A tyrosine on a β-strand of the target, an IrrE N-terminal-like domain-containing protein from Bacillota, is the landmark of the site examined here. Its ring lies against the first helix of a 65-residue minibinder, while a neighbouring target strand pairs with a strand of the binder. All binding outcomes reported here are predicted from computed structures of the two proteins together, and neither the structures nor the outcomes are measured.

The target sequence is MGYEELLIEADNLNITVKEKPLHAVDGLCKGNKIAINNALSNREKFCVLAEELGHYKLTVGNITDLKNISNRKQEIKARRWGYEKIVGIMQIIEAFEKGARSKYELADYLNVSEYFLDDAILYYKQKYGVYFEIDNYLVYFEPTLAIIKQF

The starting binder sequence is QKRLPTPEEILRFLKVAFELLKEEQGKEIDENTAFFKDSSKGGLSFPRDNPLLDPEFEAKVKARL

Modelled complex:
């Protein structure tokens, strides 16, 4: 998945996405309009758009009652939505099956920045603890990222 | 074929493998190192420039357990 594919998804939701020179932030979401800083790399734009779609889903999708949570908690939830969207556990497993063997190679396969990947992995470690079991895989977050295909 | 190892047995294996790798290479292993093991195949998979991806290394890990 990449930036162009995510733009198509936004368009299907009737979201207007525009690339603009932004000074203080990399992205904005207000109503059904998203602005992305045009100075970003394509991978950075991809990660920012995923987060802004998270903000949209929290507001319009009625995923969370926003009047009862702080702006900081809203930001965290939007980022987590973005992690699940473009750095899913199954997408990480797919990258390893295709031959990725480092976080650099994994970020390259997923078309995300290494910072976004690092933050996503930290989120999964916080969510699942030391390991997570799915299908015939065990995903370990300690001592480092490890995928064990059991059968 | 033996029974599948428990997640805790695998964790112990991974910790010992990571420590042994650091000792033998004399280097601090980068947090960017990732492991992959296909149980239908021998050995752990590391970044392709890591020379310790062989059955002999795995045997050393098991002997240390």
């Amino acid at each position: 998945m990449g930036y162009e594919e995510l733009l198509i998804e936004a368009d299907n939701l009737n979201i207007t996405v525009k690339e603009k020179p932004l000074h203080a932030v990399d992205g904005l979401c207000k109503g059904n309009k998203i602005a992305i800083n045009n100075a970003l790399s394509n991978r950075e734009k991809f990660c920012v758009l995923a987060e802004e779609l998270g903000h949209y889903k929290l507001t319009v999708g009625n995923i969370t009652d926003l009047k009862n949570i702080s702006n900081r908690k809203q930001e965290i939830k939007a980022r987590r939505w973005g992690y699940e969207k473009i750095v899913g556990i199954m997408q990480i497993i797919e990258a390893f099956e295709k031959g990725a063997r480092s976080k650099y190679e994994l970020a390259d396969y997923l078309n995300v920045s290494e910072y976004f990947l690092d933050d996503a992995i930290l989120y999964y470690k916080q969510k699942y603890g030391v390991y997570f079991e799915i299908d015939n895989y065990l995903v370990y977050f300690e001592p480092t990222l490890a995928i064990i295909k059991q059968f | 074929q033996k029974r599948l190892p428990t997640p805790e047995e695998i964790l112990r294996f991974l910790k010992v493998a990571f420590e042994l790798l650091k000792e033998e290479q004399g280097k601090e292993i980068d947090e960017n190192t990732a492991f992959f093991k296909d149980s239908s195949k021998g050995g752990l998979s590391f970044p392709r420039d890591n020379p310790l991806l062989d059955p002999e290394f795995e045997a050393k890990v098991k002997a240390r357990l």

The tyrosine is target Tyr140, contacted by binder Pro7, Ile10, Leu11 and Leu14. Binder residues 35 to 39 run alongside target Leu145 to Lys149, and the binder's second helix and following loop lie near target Phe96 and Lys103. Throughout, residues numbered up to 65 are the binder's, and those with higher numbers are the target's. Each mutant is built on and compared with the reference, the best design so far, which is initially the starting binder.

The first mutant, with phenylalanine in place of Glu8 and lysine in place of Leu11, scores far below the reference. Glu8 only grazes target Tyr131, whereas Leu11 rests against Val130 and Tyr140. The mutant cannot be placed reliably on the target. A charge in that hydrophobic contact is a plausible cause, although the two edits are not separated.

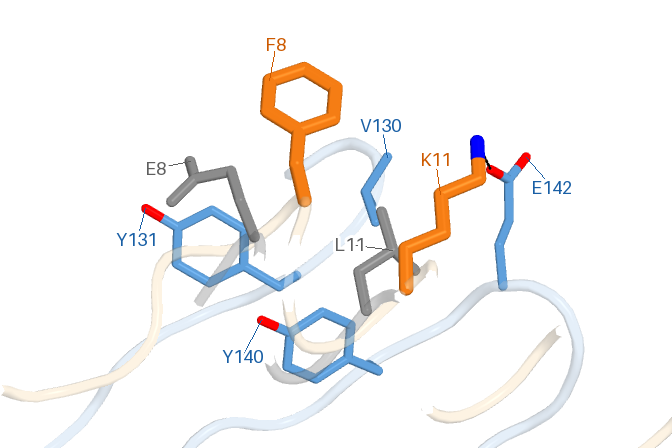
Lysine in place of Leu11 and phenylalanine in place of Glu8 near target Val130, Tyr131 and Tyr140, with old side chains gray, new ones orange and target residues blue. In every panel, a dashed line is a polar contact in that particular model; the discussion ignores those that don't recur across predictions.

Asparagine in place of Phe35, together with tyrosine in place of Lys37, leaves predicted binding about the same, and the reference stands. Position 35 gives up its packing against target Thr144 and Ala146, and Leu4 leaves Gln150, but Tyr37 now covers Ala146 and Ile148. Both strand positions keep their backbone hydrogen bonds, so the new ring may be compensating for the lost one.

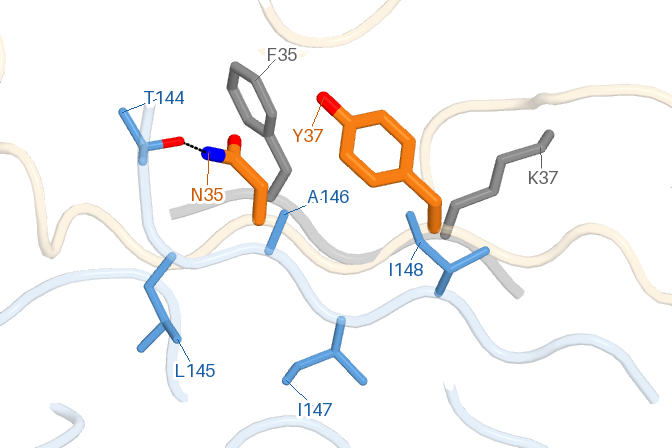
Asparagine in place of Phe35 and tyrosine in place of Lys37, along target Thr144 to Ile148.

With tyrosine in place of Pro7 and arginine in place of Lys15, the predicted effect is strongly negative. Pro7 sits against target Tyr131 and hydrogen-bonds through its backbone to Tyr140, while Lys15 merely brushes Pro143. No dependable binding geometry emerges for the mutant. Tyrosine may be too large for the proline's niche, but the arginine could also contribute.

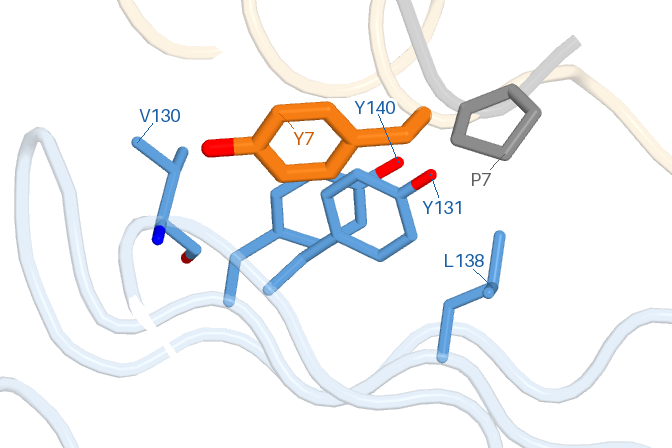
Tyrosine in place of Pro7, superimposed on the reference pose beside target Tyr131 and Tyr140.

Alanine in place of Phe36 makes a poorer predicted binder. The phenyl ring lies against target Phe96, Arg101 and Ile147, which the alanine methyl scarcely reaches, and neighbouring Phe35 also loses contact with Thr144. As a lone edit, it suggests that this position needs enough hydrophobic bulk to bridge these target side chains.

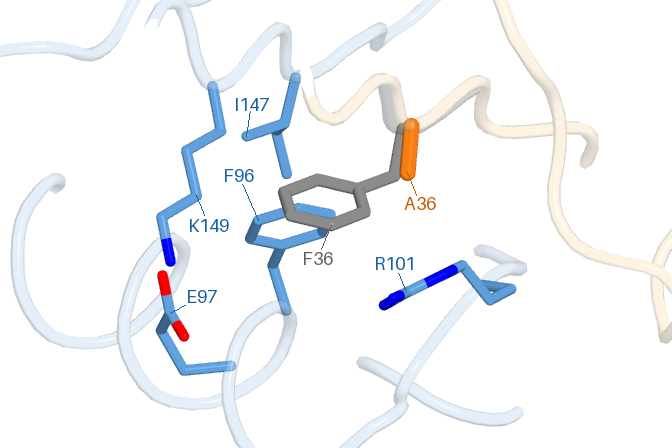
Alanine in place of Phe36, facing target Phe96, Arg101 and Ile147.

Glutamate in place of Leu14 brings a large predicted loss. The leucine nestles among target Tyr140, Pro143 and Ala146, and with glutamate the modelled complex becomes uncertain. The likely difficulty is that a carboxylate must shed water to enter this largely nonpolar patch, which offers no positive charge in return.

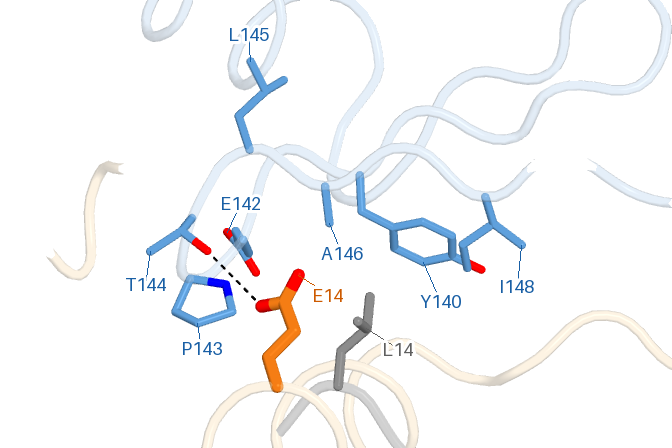
Glutamate in place of Leu14, among target Tyr140, Glu142, Pro143 and Ala146.

The mutant with glutamate in place of Leu11 and leucine in place of Ala34 is far inferior by the score. In the reference, Leu11 meets target Val130 and Tyr140 and Ala34 meets Phe96, but the mutant's position is too doubtful for contacts to be assigned. Charges of either sign at position 11 thus accompany large losses, which points to a need for nonpolar packing, though each comes with a second edit.

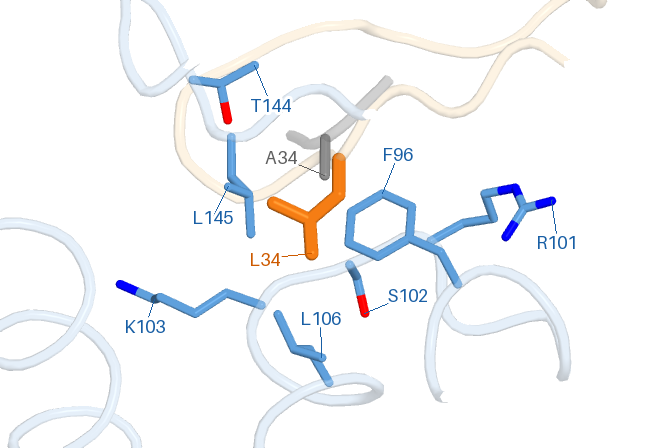
Leucine in place of Ala34, near target Phe96, Lys103 and Leu106.

Methionine in place of Ala34, combined with tyrosine in place of Asp38, gives a predicted gain, and this mutant becomes the reference. The flexible methionine extends beyond target Phe96 to Ser102, Lys103, Leu106 and Leu145. Where Asp38 hardly meets Lys149, Tyr38 lies against both Lys149 and Phe151. Leu4 loses its contact with Gln150. Either enlarged side chain, or both, could account for the gain.

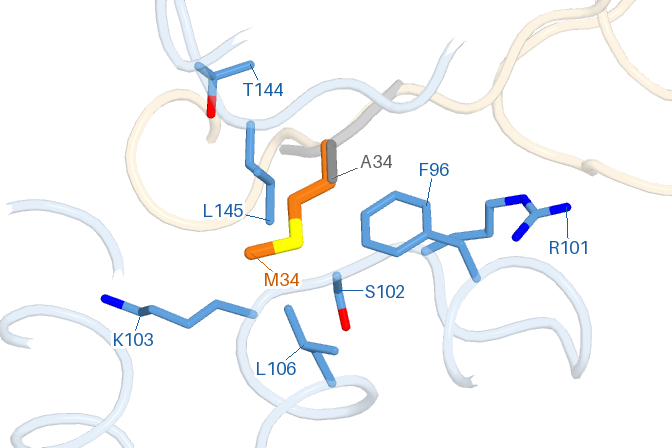
Methionine in place of Ala34, with target Phe96, Ser102, Lys103, Leu106 and Leu145.

With alanine in place of both Asp30 and Met34, the mutant scores above the reference and replaces it, carrying Tyr38 along. Asp30 has no persistent target contact, and Ala30 only skims Thr144. The restored Ala34 keeps just the packing against Phe96 and Ser102, but its backbone now hydrogen-bonds to that of Arg101, and Asn32 gains a bond to the Tyr104 backbone. Smaller side chains may let this segment settle closer to the target, although neither edit can be credited alone.

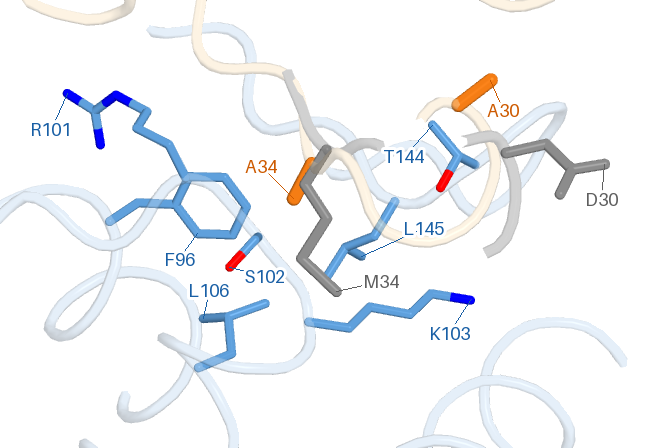
Alanine in place of Met34 and of Asp30, near target Phe96, Arg101, Ser102 and Thr144.

Phenylalanine in place of Ile10 and methionine in place of Phe35 together make a much poorer predicted binder. The local contacts do not explain this: Phe10 retains target Tyr140 and Ile148 and adds Leu138, and Met35 keeps the partners of Phe35. Elsewhere, Asn32 loses its bond to Tyr104 and Ser39 its packing against Gln150, perhaps because the binder sits differently.

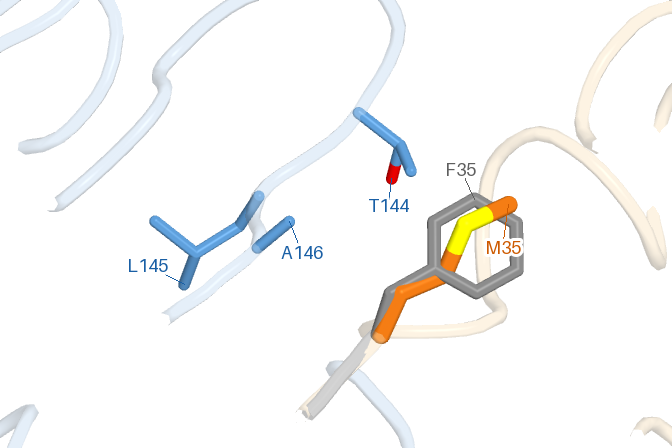
Methionine in place of Phe35, beside target Thr144, Leu145 and Ala146.

For proline in place of Leu11, the predicted effect is sharply negative. Proline still touches target Tyr140 but falls short of Val130, and Lys15 loses the contact with Pro143 that it makes in the current reference. Proline also lacks the amide hydrogen needed within a helix, so distortion of the first helix probably compounds the reduced packing.

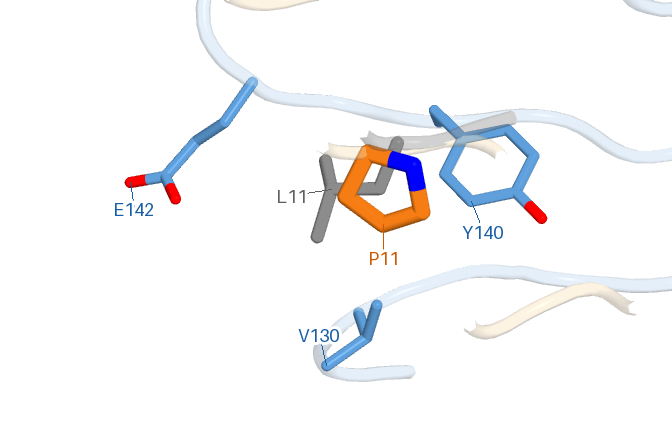
Proline in place of Leu11, opposite target Val130, Tyr140 and Glu142.

A mutant carrying asparagine in place of Leu14 and aspartate in place of Phe18 scores far below the reference. Leu14 against target Tyr140 and Ala146, and Phe18 against Pro143 and Thr144, form a nonpolar stripe on successive helical turns. The mutant finds no convincing placement, presumably because short polar side chains cover this surface poorly.

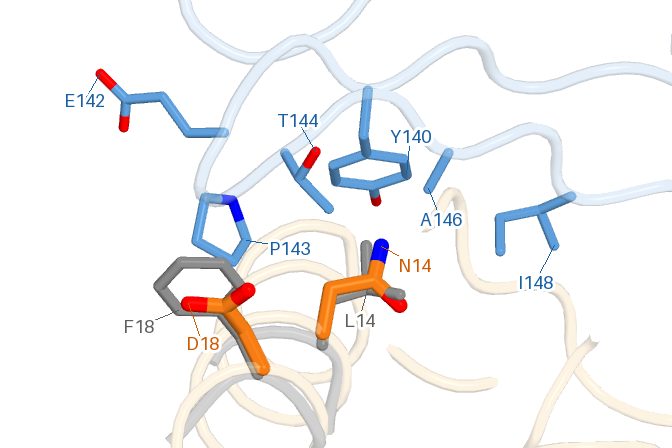
Asparagine in place of Leu14 and aspartate in place of Phe18, overlaid on the reference pose with target Tyr140, Pro143, Thr144 and Ala146.

Asparagine in place of Ala30 produces a large predicted loss. The residue itself only trades a glancing contact with target Thr144 for one with Lys103. Its neighbours change more: Asn32 loses its hydrogen bonds to Lys103 and Tyr104, and Thr33 its bond to Thr144. New packing of Thr33 against Leu145 and Phe36 against Ile148 evidently does not compensate. Position 30 appears to matter through the way it seats the residues that follow.

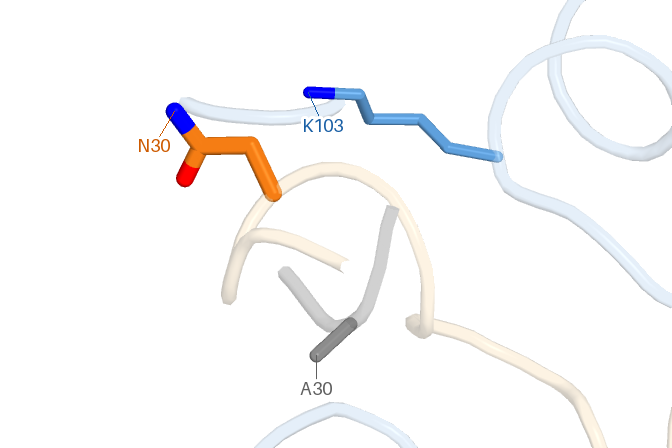
Asparagine in place of Ala30 near target Lys103, with the reference binder superimposed on the mutant pose.

With leucine in place of Phe18 and isoleucine in place of Glu31, the design is greatly inferior by the score. Leu18 keeps target Pro143 but loses Thr144, and position 31 remains marginal to the interface. Asn32 again loses its bonds to Lys103 and Tyr104, and Ala34 leaves Phe96. Meanwhile Thr33 engages Phe96 and the Arg101 backbone, and Leu14 reaches Pro143. The pattern suggests a displaced loop, for which either edit could be responsible.

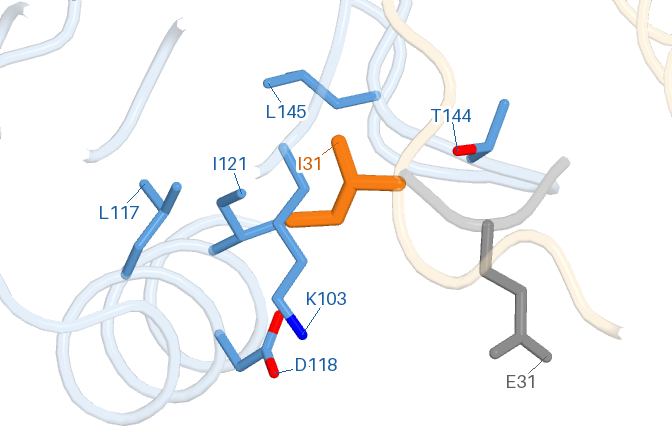
Isoleucine in place of Glu31 near target Lys103, Thr144 and Leu145, with the reference binder overlaid on the mutant pose.

Aspartate in place of Asn32 is essentially neutral in the prediction and is not retained. The similarly shaped residue preserves the hydrogen bonds to the backbones of target Lys103 and Tyr104. Its negative charge comes close to that of Glu114, with no evident net penalty.

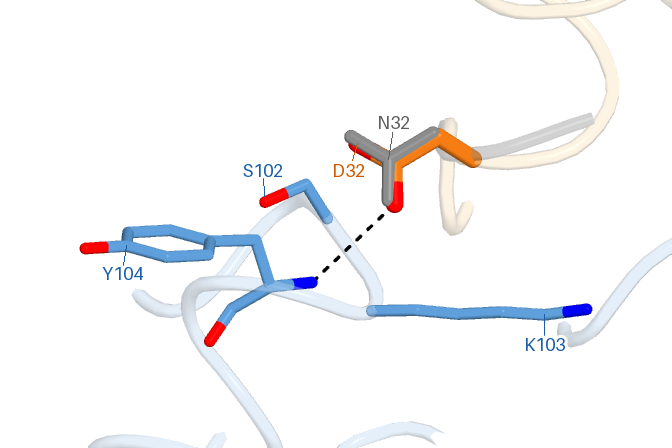
Aspartate in place of Asn32, next to target Ser102, Lys103 and Tyr104.

Histidine in place of Ala30, paired with isoleucine in place of Pro47, yields a far poorer predicted binder. Ile47 makes fuller contact with target Arg101 than the proline does, while His30 only grazes Lys103. Ile29 gains packing against Thr144, as does Phe35 against Phe96 and Arg101. However, Asn32 and Thr33 lose the same hydrogen bonds as with asparagine at position 30, which makes the histidine the likelier cause.

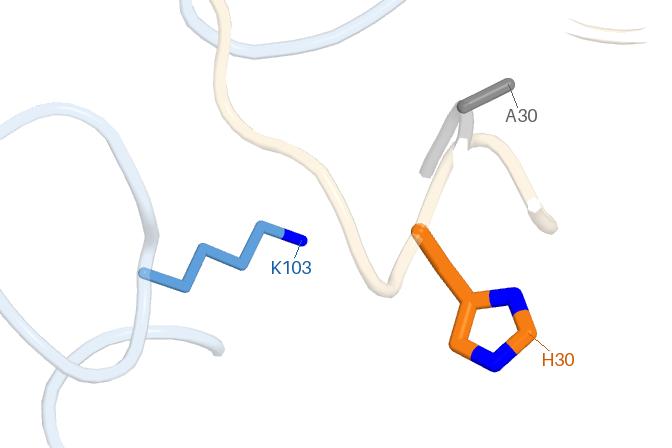
Histidine in place of Ala30 beside target Lys103, with the reference binder laid over the mutant pose.

For lysine in place of Leu4 and glycine in place of Ala34, the predicted effect is negative. Lys4 meets target Gln150 more fully than the leucine does, but Gly34 loses the packing against Phe96 and Ser102 and the backbone bond to Arg101. Thr33 also loses its bond to Thr144, and Phe35 both its bond to Leu145 and its contact with Ala146. Glycine's flexibility and missing methyl may loosen the entry to the strand.

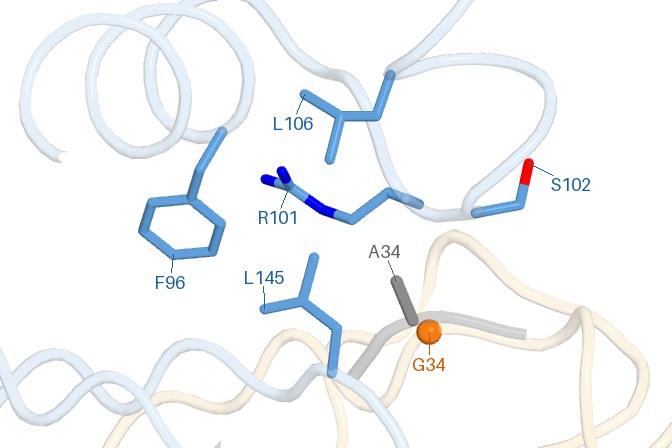
Glycine in place of Ala34, with target Phe96, Arg101, Ser102 and Leu145.

Valine in place of Lys37 is superior by the score and is carried into a new reference. Like the lysine, it pairs with the backbones of target Ile147 and Lys149 and rests on Ile148, which Leu14 now also reaches. Valine is β-branched and favors strand geometry, so it may steady the pairing while helping the binder's helix and strand close around Ile148.

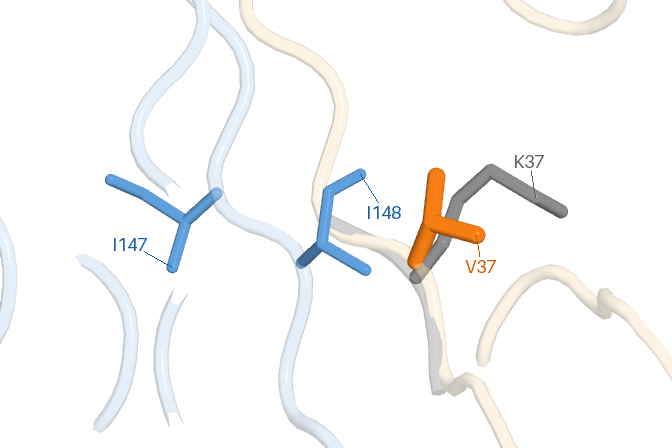
Valine in place of Lys37, alongside target Ile147 and Ile148.

Tryptophan in place of Phe35 with valine in place of Phe36 scores about level with the reference, which is kept. Trp35 maintains the strand pairing and the contact with target Ala146, and exchanges packing against Thr144 for a hydrogen bond. Val36 loses Lys149 but, unlike alanine, still engages Phe96, Arg101 and Ile147. New contacts of Leu11 with Glu142 and Ala34 with Arg101 may offset the loss of the bond from Asn32 to Tyr104.

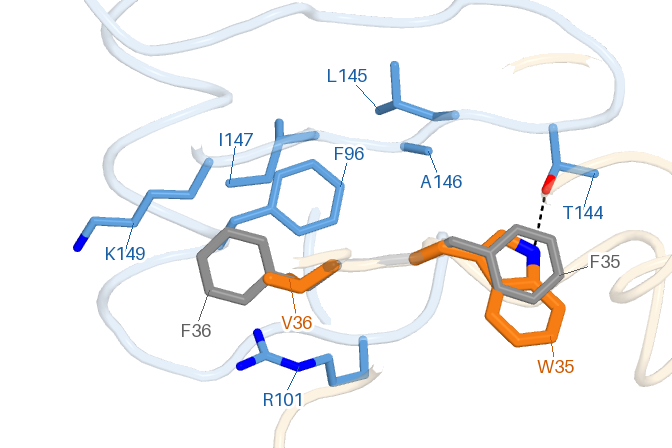
Tryptophan in place of Phe35 and valine in place of Phe36, with target Phe96, Arg101, Thr144, Ala146 and Ile147.

Methionine in place of Ile10 and tryptophan in place of Phe18 bring no appreciable predicted change, and neither is adopted. Met10 adds target Leu138 and Gln150 to the existing contacts with Tyr140 and Ile148, and Pro7 also reaches Leu138. Trp18 covers Pro143 and Thr144 as the phenylalanine does. The pair seems to be accommodated, but the wider contact confers no clear advantage.

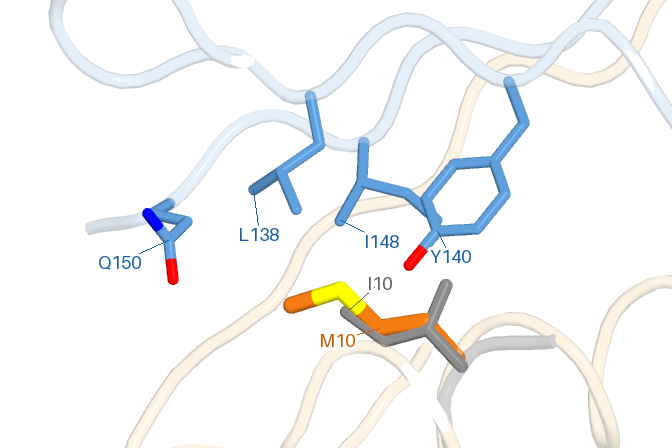
Methionine in place of Ile10, among target Leu138, Tyr140, Ile148 and Gln150.

The best design overall has alanine in place of Asp30, valine in place of Lys37 and tyrosine in place of Asp38. It is a far better predicted binder than the starting design, and its interface is modelled with confidence.

Its sequence is QKRLPTPEEILRFLKVAFELLKEEQGKEIAENTAFFVYSSKGGLSFPRDNPLLDPEFEAKVKARL

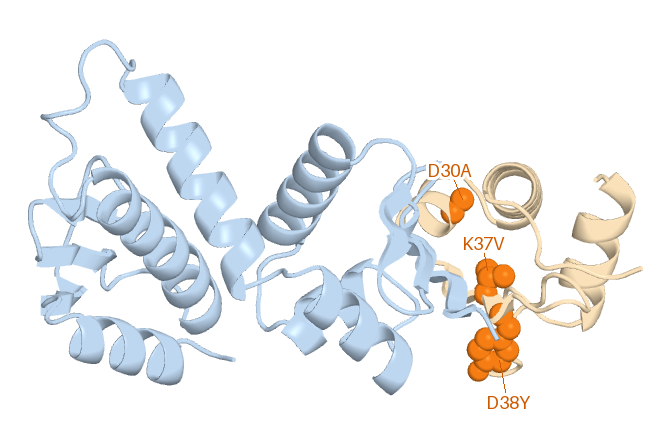
The whole final complex, with the target pale blue, the binder pale orange and the side chains that differ from the start as orange spheres.

The predictions favor a binder that presents an intact, nonpolar helical face to the surface around target Tyr140. Pro7, Ile10, Leu11, Leu14 and an aromatic residue at position 18 supply it. Charge at position 11 or 14, proline at 11 and polar residues at 14 and 18 together are best avoided. Aromatic residues at 7 and 10 are also suspect, though they appear only in paired edits.

Along target Leu145 to Phe151, the predictions favor backbone pairing with a binder strand, supported by a hydrophobic residue larger than alanine at position 36 and by valine at 37. Tyrosine at 38 covers target Lys149 and Phe151, although its contribution is not isolated, and position 35 accepts some variation when its neighbours change too. Beside this strand, target Arg101 forms a salt bridge with Asp49 in the best design.

Ahead of the strand, the predictions favor alanine at positions 30 and 34, with asparagine or aspartate at 32 bonding to the backbone of target Lys103 and Tyr104. Asparagine at 30 is to be avoided, and probably histidine there and glycine at 34 as well. In this segment, preserving the hydrogen bonds appears to matter more to predicted binding than adding side-chain contact.